Biochemist: Which surface of the target does the binder cover? The target is a phage protein from a bacterial source, and the binder is a nanobody.

Target sequence: MSVESNTMIEELGDKGHWLRKFRKAKNLNTLQLMVSNAIDKYHKTPAIAAAIYLAECQREREMEQGRYLDR

Starting nanobody: QVQLVETGGGLVQPGGSLRLSCTASGFTSSGSYMHWVRQAPGKGLEWLSGIHISTLYSFYADSVKGRFTISRDNAKNTLYLQMNSLQPDDTAVYFCAKGISATLISAMDYWGQGTQVTVSS

A model of the two together, with the target as the first chain:
Amino acid sequence: MSVESNTMIEELGDKGHWLRKFRKAKNLNTLQLMVSNAIDKYHKTPAIAAAIYLAECQREREMEQGRYLDR
Amino acid sequence: QVQLVETGGGLVQPGGSLRLSCTASGFTSSGSYMHWVRQAPGKGLEWLSGIHISTLYSFYADSVKGRFTISRDNAKNTLYLQMNSLQPDDTAVYFCAKGISATLISAMDYWGQGTQVTVSS
């Protein structure tokens, strides 16, 4: 096992990491393309898949309300 | 063209169980969620559960967590909702839906016709 694998899981397992990326999406279709690319790449790592999903859920709420949210 | 057909609804006594099925045709392999949503008499749509098609990661509304279980059979292109401990206020038309959104009902593009579940003595 390598330190790079643990560092990658720590970084990519963080909701904030994905939310910052997803906040660049201008609409729901763009958001879903970003999510699909991320899931295609990381779906076999449960901690990362969970972070992607939680960030997607928050970003969808932000788009509906028209503002950034704390959670 | 995606088509969704729900089956398995019916009349059940309080405390009973029921398993709903949703058979999909025109299935895509990525970028989509499938969901169960219900509409009780005289009420709006209530999202219950969703599953990511590719990873099978599943998630639930708090109101049904612990009682309902979403699952998918890849070989049959079929989505399931196992409903346990049913009560009269679970009486509703149950829909399966497909879309790109994890939670937004307004972003679900494909809907089944619905199946009636009635929980009554």

Structural biologist: The site is a mostly helical surface with a mix of hydrophobic, polar and acidic side chains. All structures and binding effects here are computational predictions, with no experimental measurement behind them. Residues are numbered sequentially along each chain, not by an antibody scheme.

Biochemist: What does Y57→R do in the binder's CDR2?

Structural biologist: It is predicted to bind worse than the start. A flexible cation replaces an aromatic ring, but neither design is placed reliably on the target, so contacts cannot explain the result.

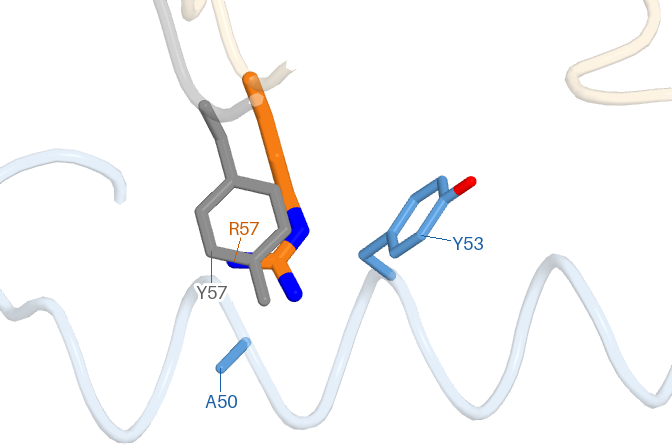
Binder Y57→R near target A50 and Y53, with the old side chain gray, the new one orange and target residues blue. Only one of the repeated predictions is pictured each time, with dashes for its possible hydrogen bonds; a bond that most other predictions lack is treated as absent in the text.

Biochemist: And S30→N, in CDR1?

Structural biologist: The prediction is about the same. One small polar residue replaces another, and the binding geometry stays uncertain. The start remains the running best.

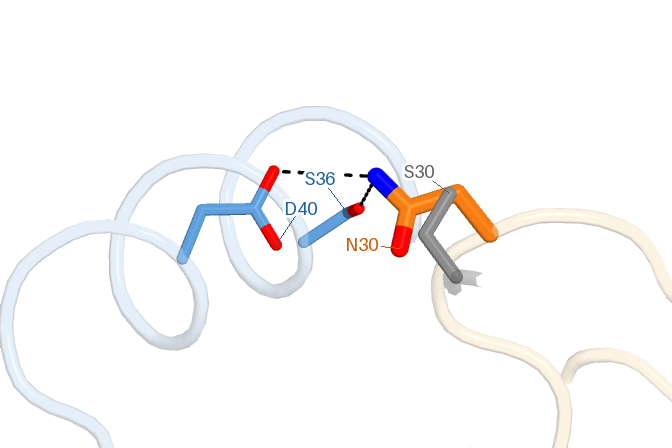
Binder S30→N with target S36 and D40.

Biochemist: How does H52→R in CDR2 fare?

Structural biologist: It comes out ahead in the prediction and becomes the running best. The binder now has a credible placement, with R52 hydrogen-bonding to target S36 and resting against target I39. Arginine's longer reach plausibly suits this spot, offering a polar tip to the hydroxyl and a hydrocarbon stem to its hydrophobic neighbor.

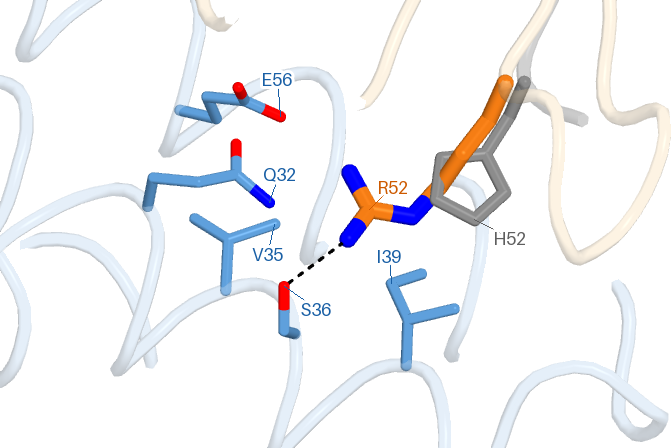
Binder H52→R with target Q32, V35, S36, I39 and E56.

Biochemist: With R52 carried forward, what about S101→K in CDR3?

Structural biologist: That is strongly disfavored by the calculation. Binder S101 hydrogen-bonds to target E60, and with lysine the complex is no longer well defined. A positive charge looks attractive beside glutamate, but the long side chain probably lacks room.

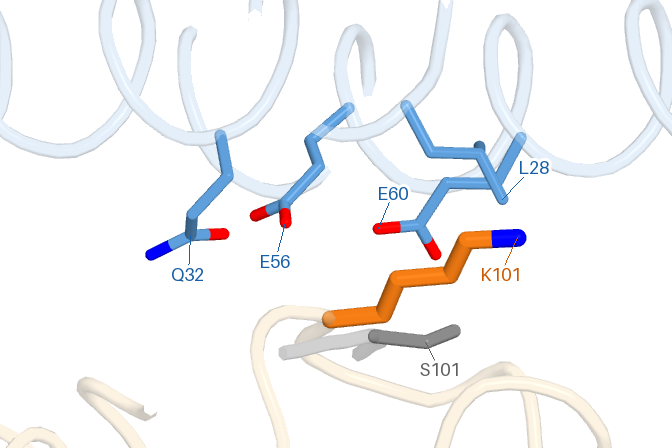
Binder S101→K with target L28, Q32, E56 and E60.

Biochemist: What happens with R52→T?

Structural biologist: The modelled interaction holds about level, so arginine stays. Threonine trades the contacts with target S36 and I39 for one with target Y53, while binder A102 loses its packing against target E56. Apparently a different set of contacts can stand in for arginine's.

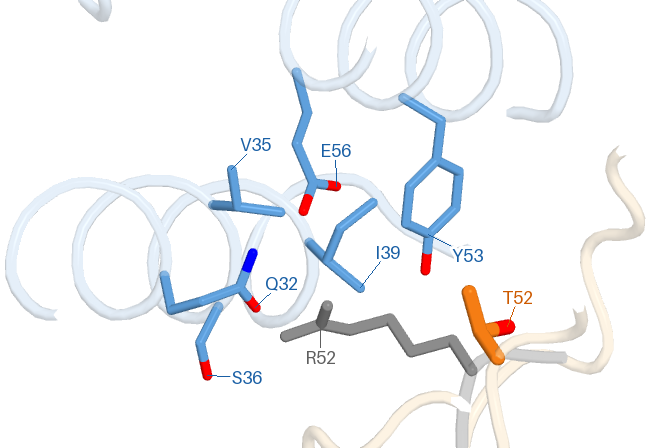
Binder R52→T with target residues including S36, I39, Y53 and E56.

Biochemist: And a purely hydrophobic side chain there, R52→L?

Structural biologist: Leucine is predicted to diminish binding. It cannot reproduce arginine's hydrogen bond to target S36, and the candidate has no dependable placement. Hydrocarbon alone may be insufficient here.

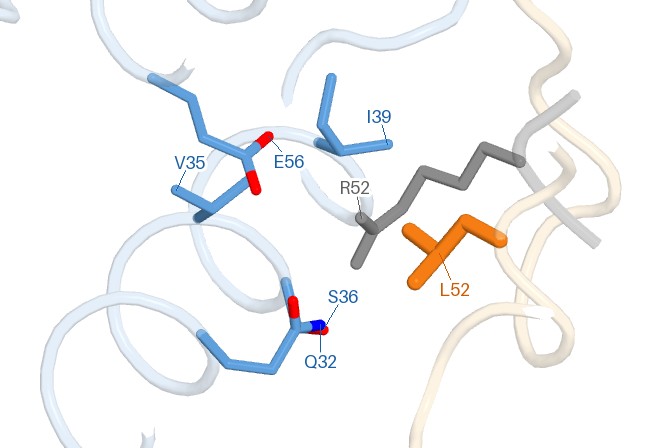
Binder R52→L with target residues including V35, S36 and I39.

Biochemist: What about R52→Y?

Structural biologist: It comes out behind in the prediction. Arginine's contacts with target S36 and I39 give way to an uncertain arrangement. Tyrosine and the tolerated threonine both carry a hydroxyl, so shape probably matters too. A rigid ring may fit poorly, as the original histidine also suggests.

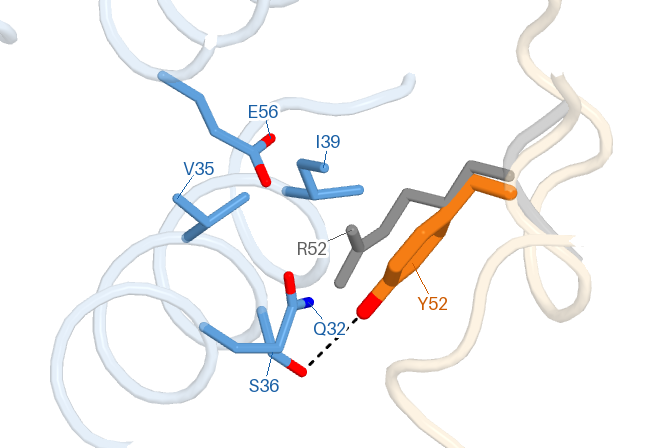
Binder R52→Y with target residues including Q32, S36 and I39.

Biochemist: Back in CDR3, how does A102→V compare?

Structural biologist: The calculation has no real preference, and alanine is kept. Binder A102 lies against target Y53 and E56, whereas valine meets target E56, C57 and E60. The backbone hydrogen bond to E60 survives, but binder T103 loses contact with target C57. The gains and losses seem to cancel.

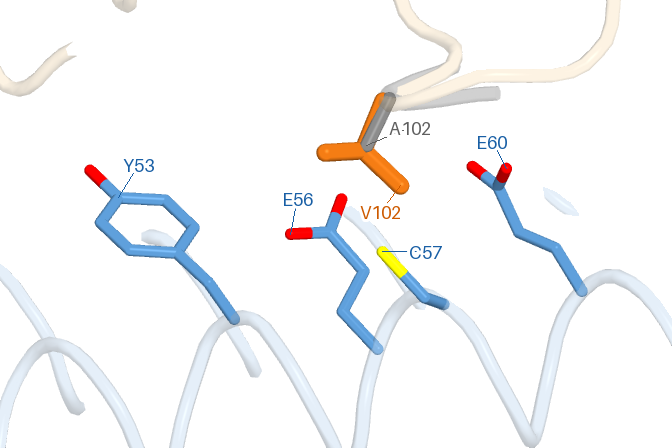
Binder A102→V with target Y53, E56, C57 and E60.

Biochemist: Suppose a candidate combines Y57→V in CDR2 with L104→K in CDR3.

Structural biologist: The modelled interaction gets much weaker. In the running best, binder Y57 leans on target Y53, and binder L104 nestles against target L28, E60 and E64. The candidate cannot be positioned with confidence. Both substitutions could disturb packing, and this pair alone cannot apportion the blame.

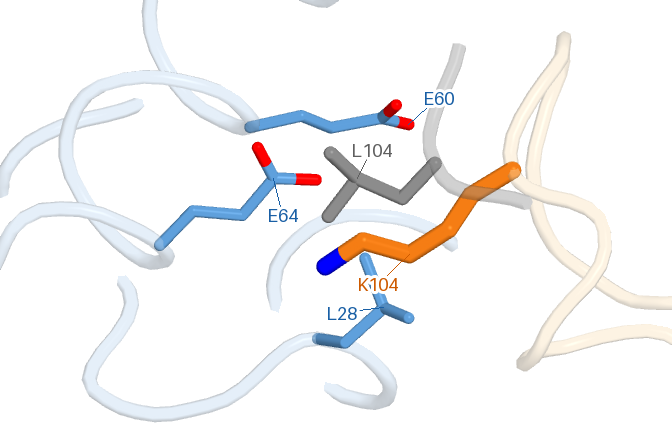
Binder L104→K, one of the paired substitutions, with target L28, E60 and E64.

Biochemist: What about Y57→L together with T103→Y?

Structural biologist: Predicted binding is essentially unchanged, and neither is adopted. Binder residue 57 shifts from target Y53 to I39 and H43. Binder T103 touches target C57 and hydrogen-bonds to E60 through both backbone and side chain, while tyrosine instead lies against target R61. Binder S32 also loses a hydrogen bond to target Q32. The new packing may offset those losses.

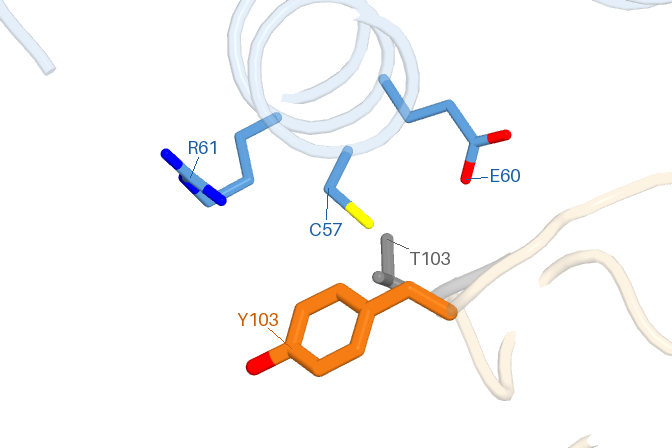
Binder T103→Y, one of the paired substitutions, with target C57, E60 and R61.

Biochemist: And L104→K on its own?

Structural biologist: It is disfavored by the calculation. Leucine's packing against target L28, E60 and E64 is replaced by an unreliable placement. Glutamates have hydrocarbon stems as well as charged tips, so this patch may suit a nonpolar partner. The drop is smaller than when Y57→V accompanies it, suggesting that valine adds to the damage in that pair.

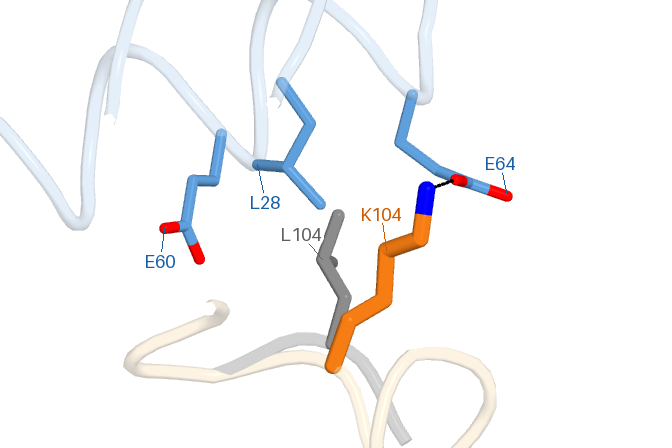
Binder L104→K alone, with target L28, E60 and E64.

Biochemist: How does R52→G do alongside I100→L in CDR3?

Structural biologist: That candidate is predicted to bind worse. Beforehand, binder R52 engages target S36 and I39, and binder I100 sits against target L28 and Q32. Afterward, no clear arrangement emerges. Glycine removes a side chain and leucine moves a branch point, but their effects cannot be separated here.

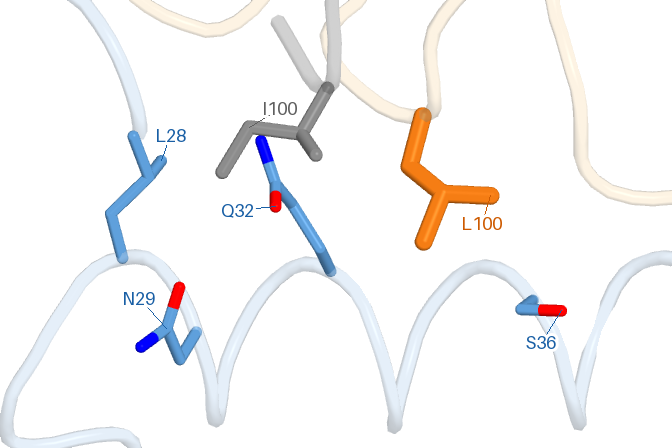
Binder I100→L, one of the paired substitutions, with target L28, N29, Q32 and S36.

Biochemist: What comes of Y57→N with S101→A?

Structural biologist: Together they are predicted to boost binding, and both join R52 in the running best. Binder residue 57 leaves target Y53 and only grazes I39 and H43. Binder A101 rests against target E60 in place of serine's hydrogen bond. Elsewhere, binder S106 gains a hydrogen bond to target E64, and binder T103 loses contact with target C57. CDR3 may settle more favorably against the glutamates, though neither substitution can take the credit alone.

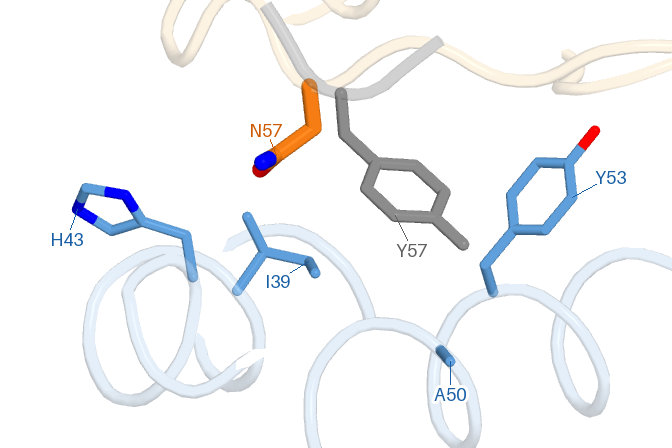
Binder Y57→N, one of the paired substitutions, with target I39, H43, A50 and Y53.

Biochemist: On that background, what does S58→T do in CDR2?

Structural biologist: It roughly ties in the prediction, so serine remains. Neither residue keeps a consistent contact with the target, which probably explains why an extra methyl group matters so little.

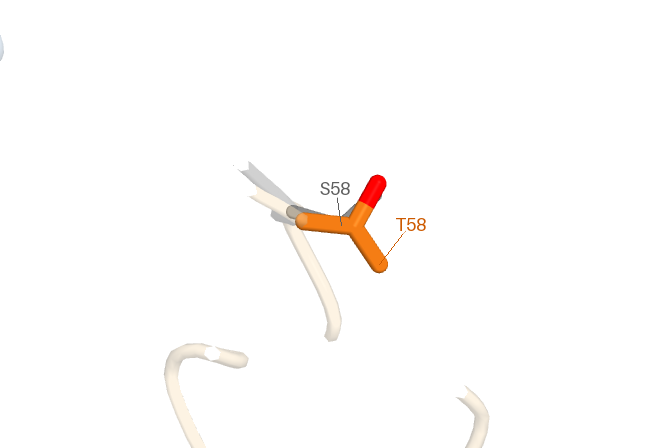
Binder S58→T, with no target residue close enough to be drawn.

Biochemist: And A107→W, in CDR3?

Structural biologist: The modelled interaction gets weaker. Alanine just brushes target L28, while tryptophan makes fuller contact with it, so the contacts do not explain the decline. Accommodating the large ring might strain the loop.

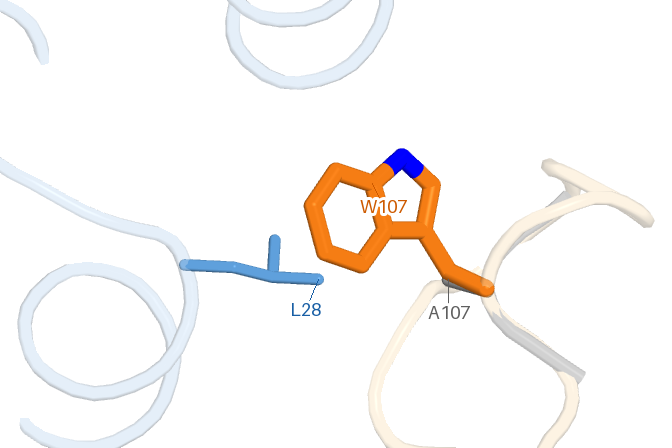
Binder A107→W with target L28.

Biochemist: How about F59→M in CDR2?

Structural biologist: Methionine comes out behind in the prediction. Both side chains meet target Y53, and binder L104 even regains contact with target L28. My inference is that a flat, rigid phenyl ring partners that tyrosine better than a flexible chain does.

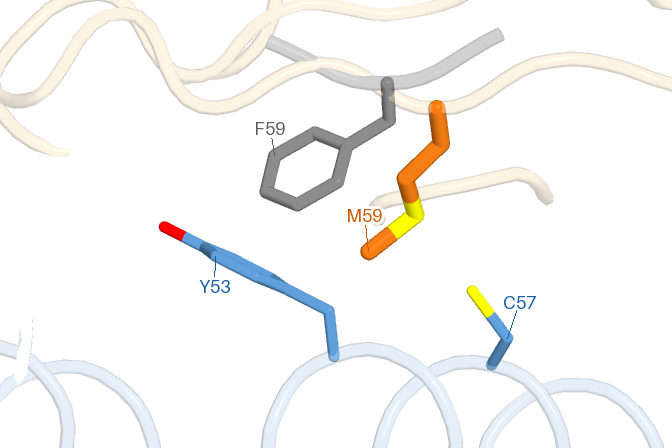
Binder F59→M with target Y53 and C57.

Biochemist: What does R52→G do by itself?

Structural biologist: It is predicted to bind far worse. Glycine removes the side chain that hydrogen-bonds to target S36, and the binder's position becomes uncertain. Lost contact and a looser loop could both contribute. The running best has changed since the pairing with I100→L, so we cannot conclude that leucine softens the loss.

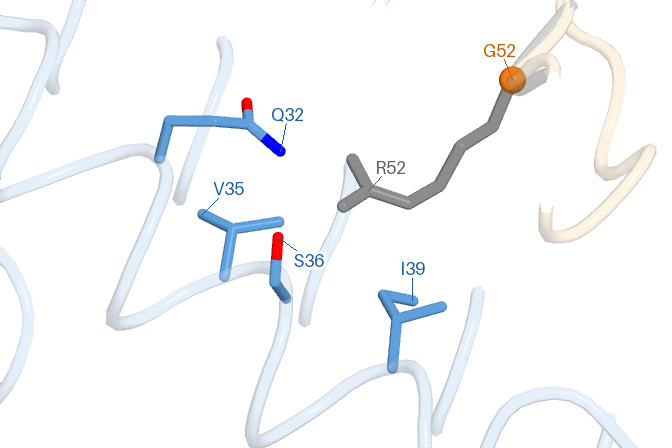
Binder R52→G, laid onto the earlier design's pose, with target Q32, V35, S36 and I39.

Biochemist: And S32→P, in CDR1?

Structural biologist: Proline is strongly favored by the calculation and enters the running best. Binder S32 has no persistent target contact in the preceding design, whereas P32 sits against target Q32. The ring supplies a compact nonpolar surface and restricts the backbone, which may hold CDR1 in a suitable shape.

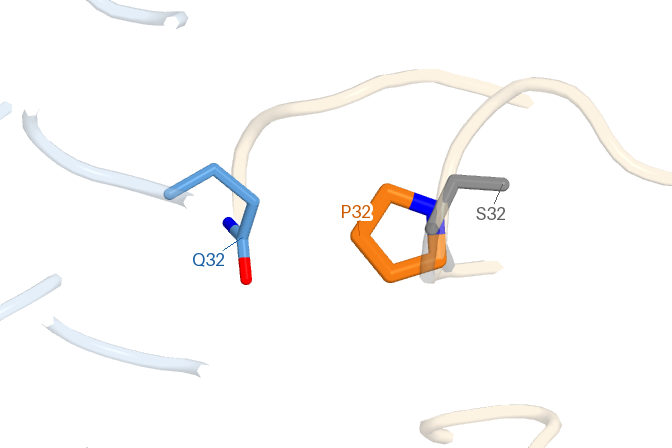
Binder S32→P with target Q32.

Biochemist: Which design is best overall?

Structural biologist: The one carrying S32→P, H52→R, Y57→N and S101→A. It is predicted to bind far better than the start, with moderate confidence in the modelled interface.

Its sequence is: QVQLVETGGGLVQPGGSLRLSCTASGFTSSGPYMHWVRQAPGKGLEWLSGIRISTLNSFYADSVKGRFTISRDNAKNTLYLQMNSLQPDDTAVYFCAKGIAATLISAMDYWGQGTQVTVSS

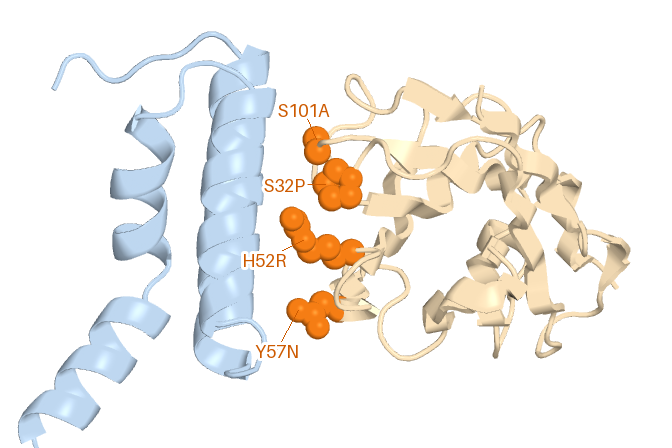
The whole final complex, with the target pale blue, the binder pale orange and side chains that differ from the start as orange spheres.

Biochemist: So what does this target want from a binder?

Structural biologist: The predictions favor a CDR3 that meets the target's glutamates with neutral residues. Binder A101 rests on target E60, and the backbone at binder A102 and T103 hydrogen-bonds to it, with A102 also touching target Y53 and E56. Binder L104 covers target E60 and E64, and the hydroxyl of binder S106 bonds to E64. Hydrophobic I100 of the binder lies against target L28, N29 and Q32, with a backbone hydrogen bond to Q32.

In the other loops, they favor proline at binder position 32 against target Q32 and an aromatic ring at 59 against target Y53. Binder R52 hydrogen-bonds to target Q32 and S36, though threonine does about as well on an earlier background. Binder Y33 bonds to target E56 and binder T55 touches target H43, but no candidate varies them.

The predictions argue against lysine at binder positions 101 and 104, despite the nearby negative charge. They also disfavor glycine, leucine, tyrosine or histidine at 52, methionine at 59 and tryptophan at 107. On this surface, close fit and well-placed hydrogen bonds appear to count for more than added bulk or opposite charge.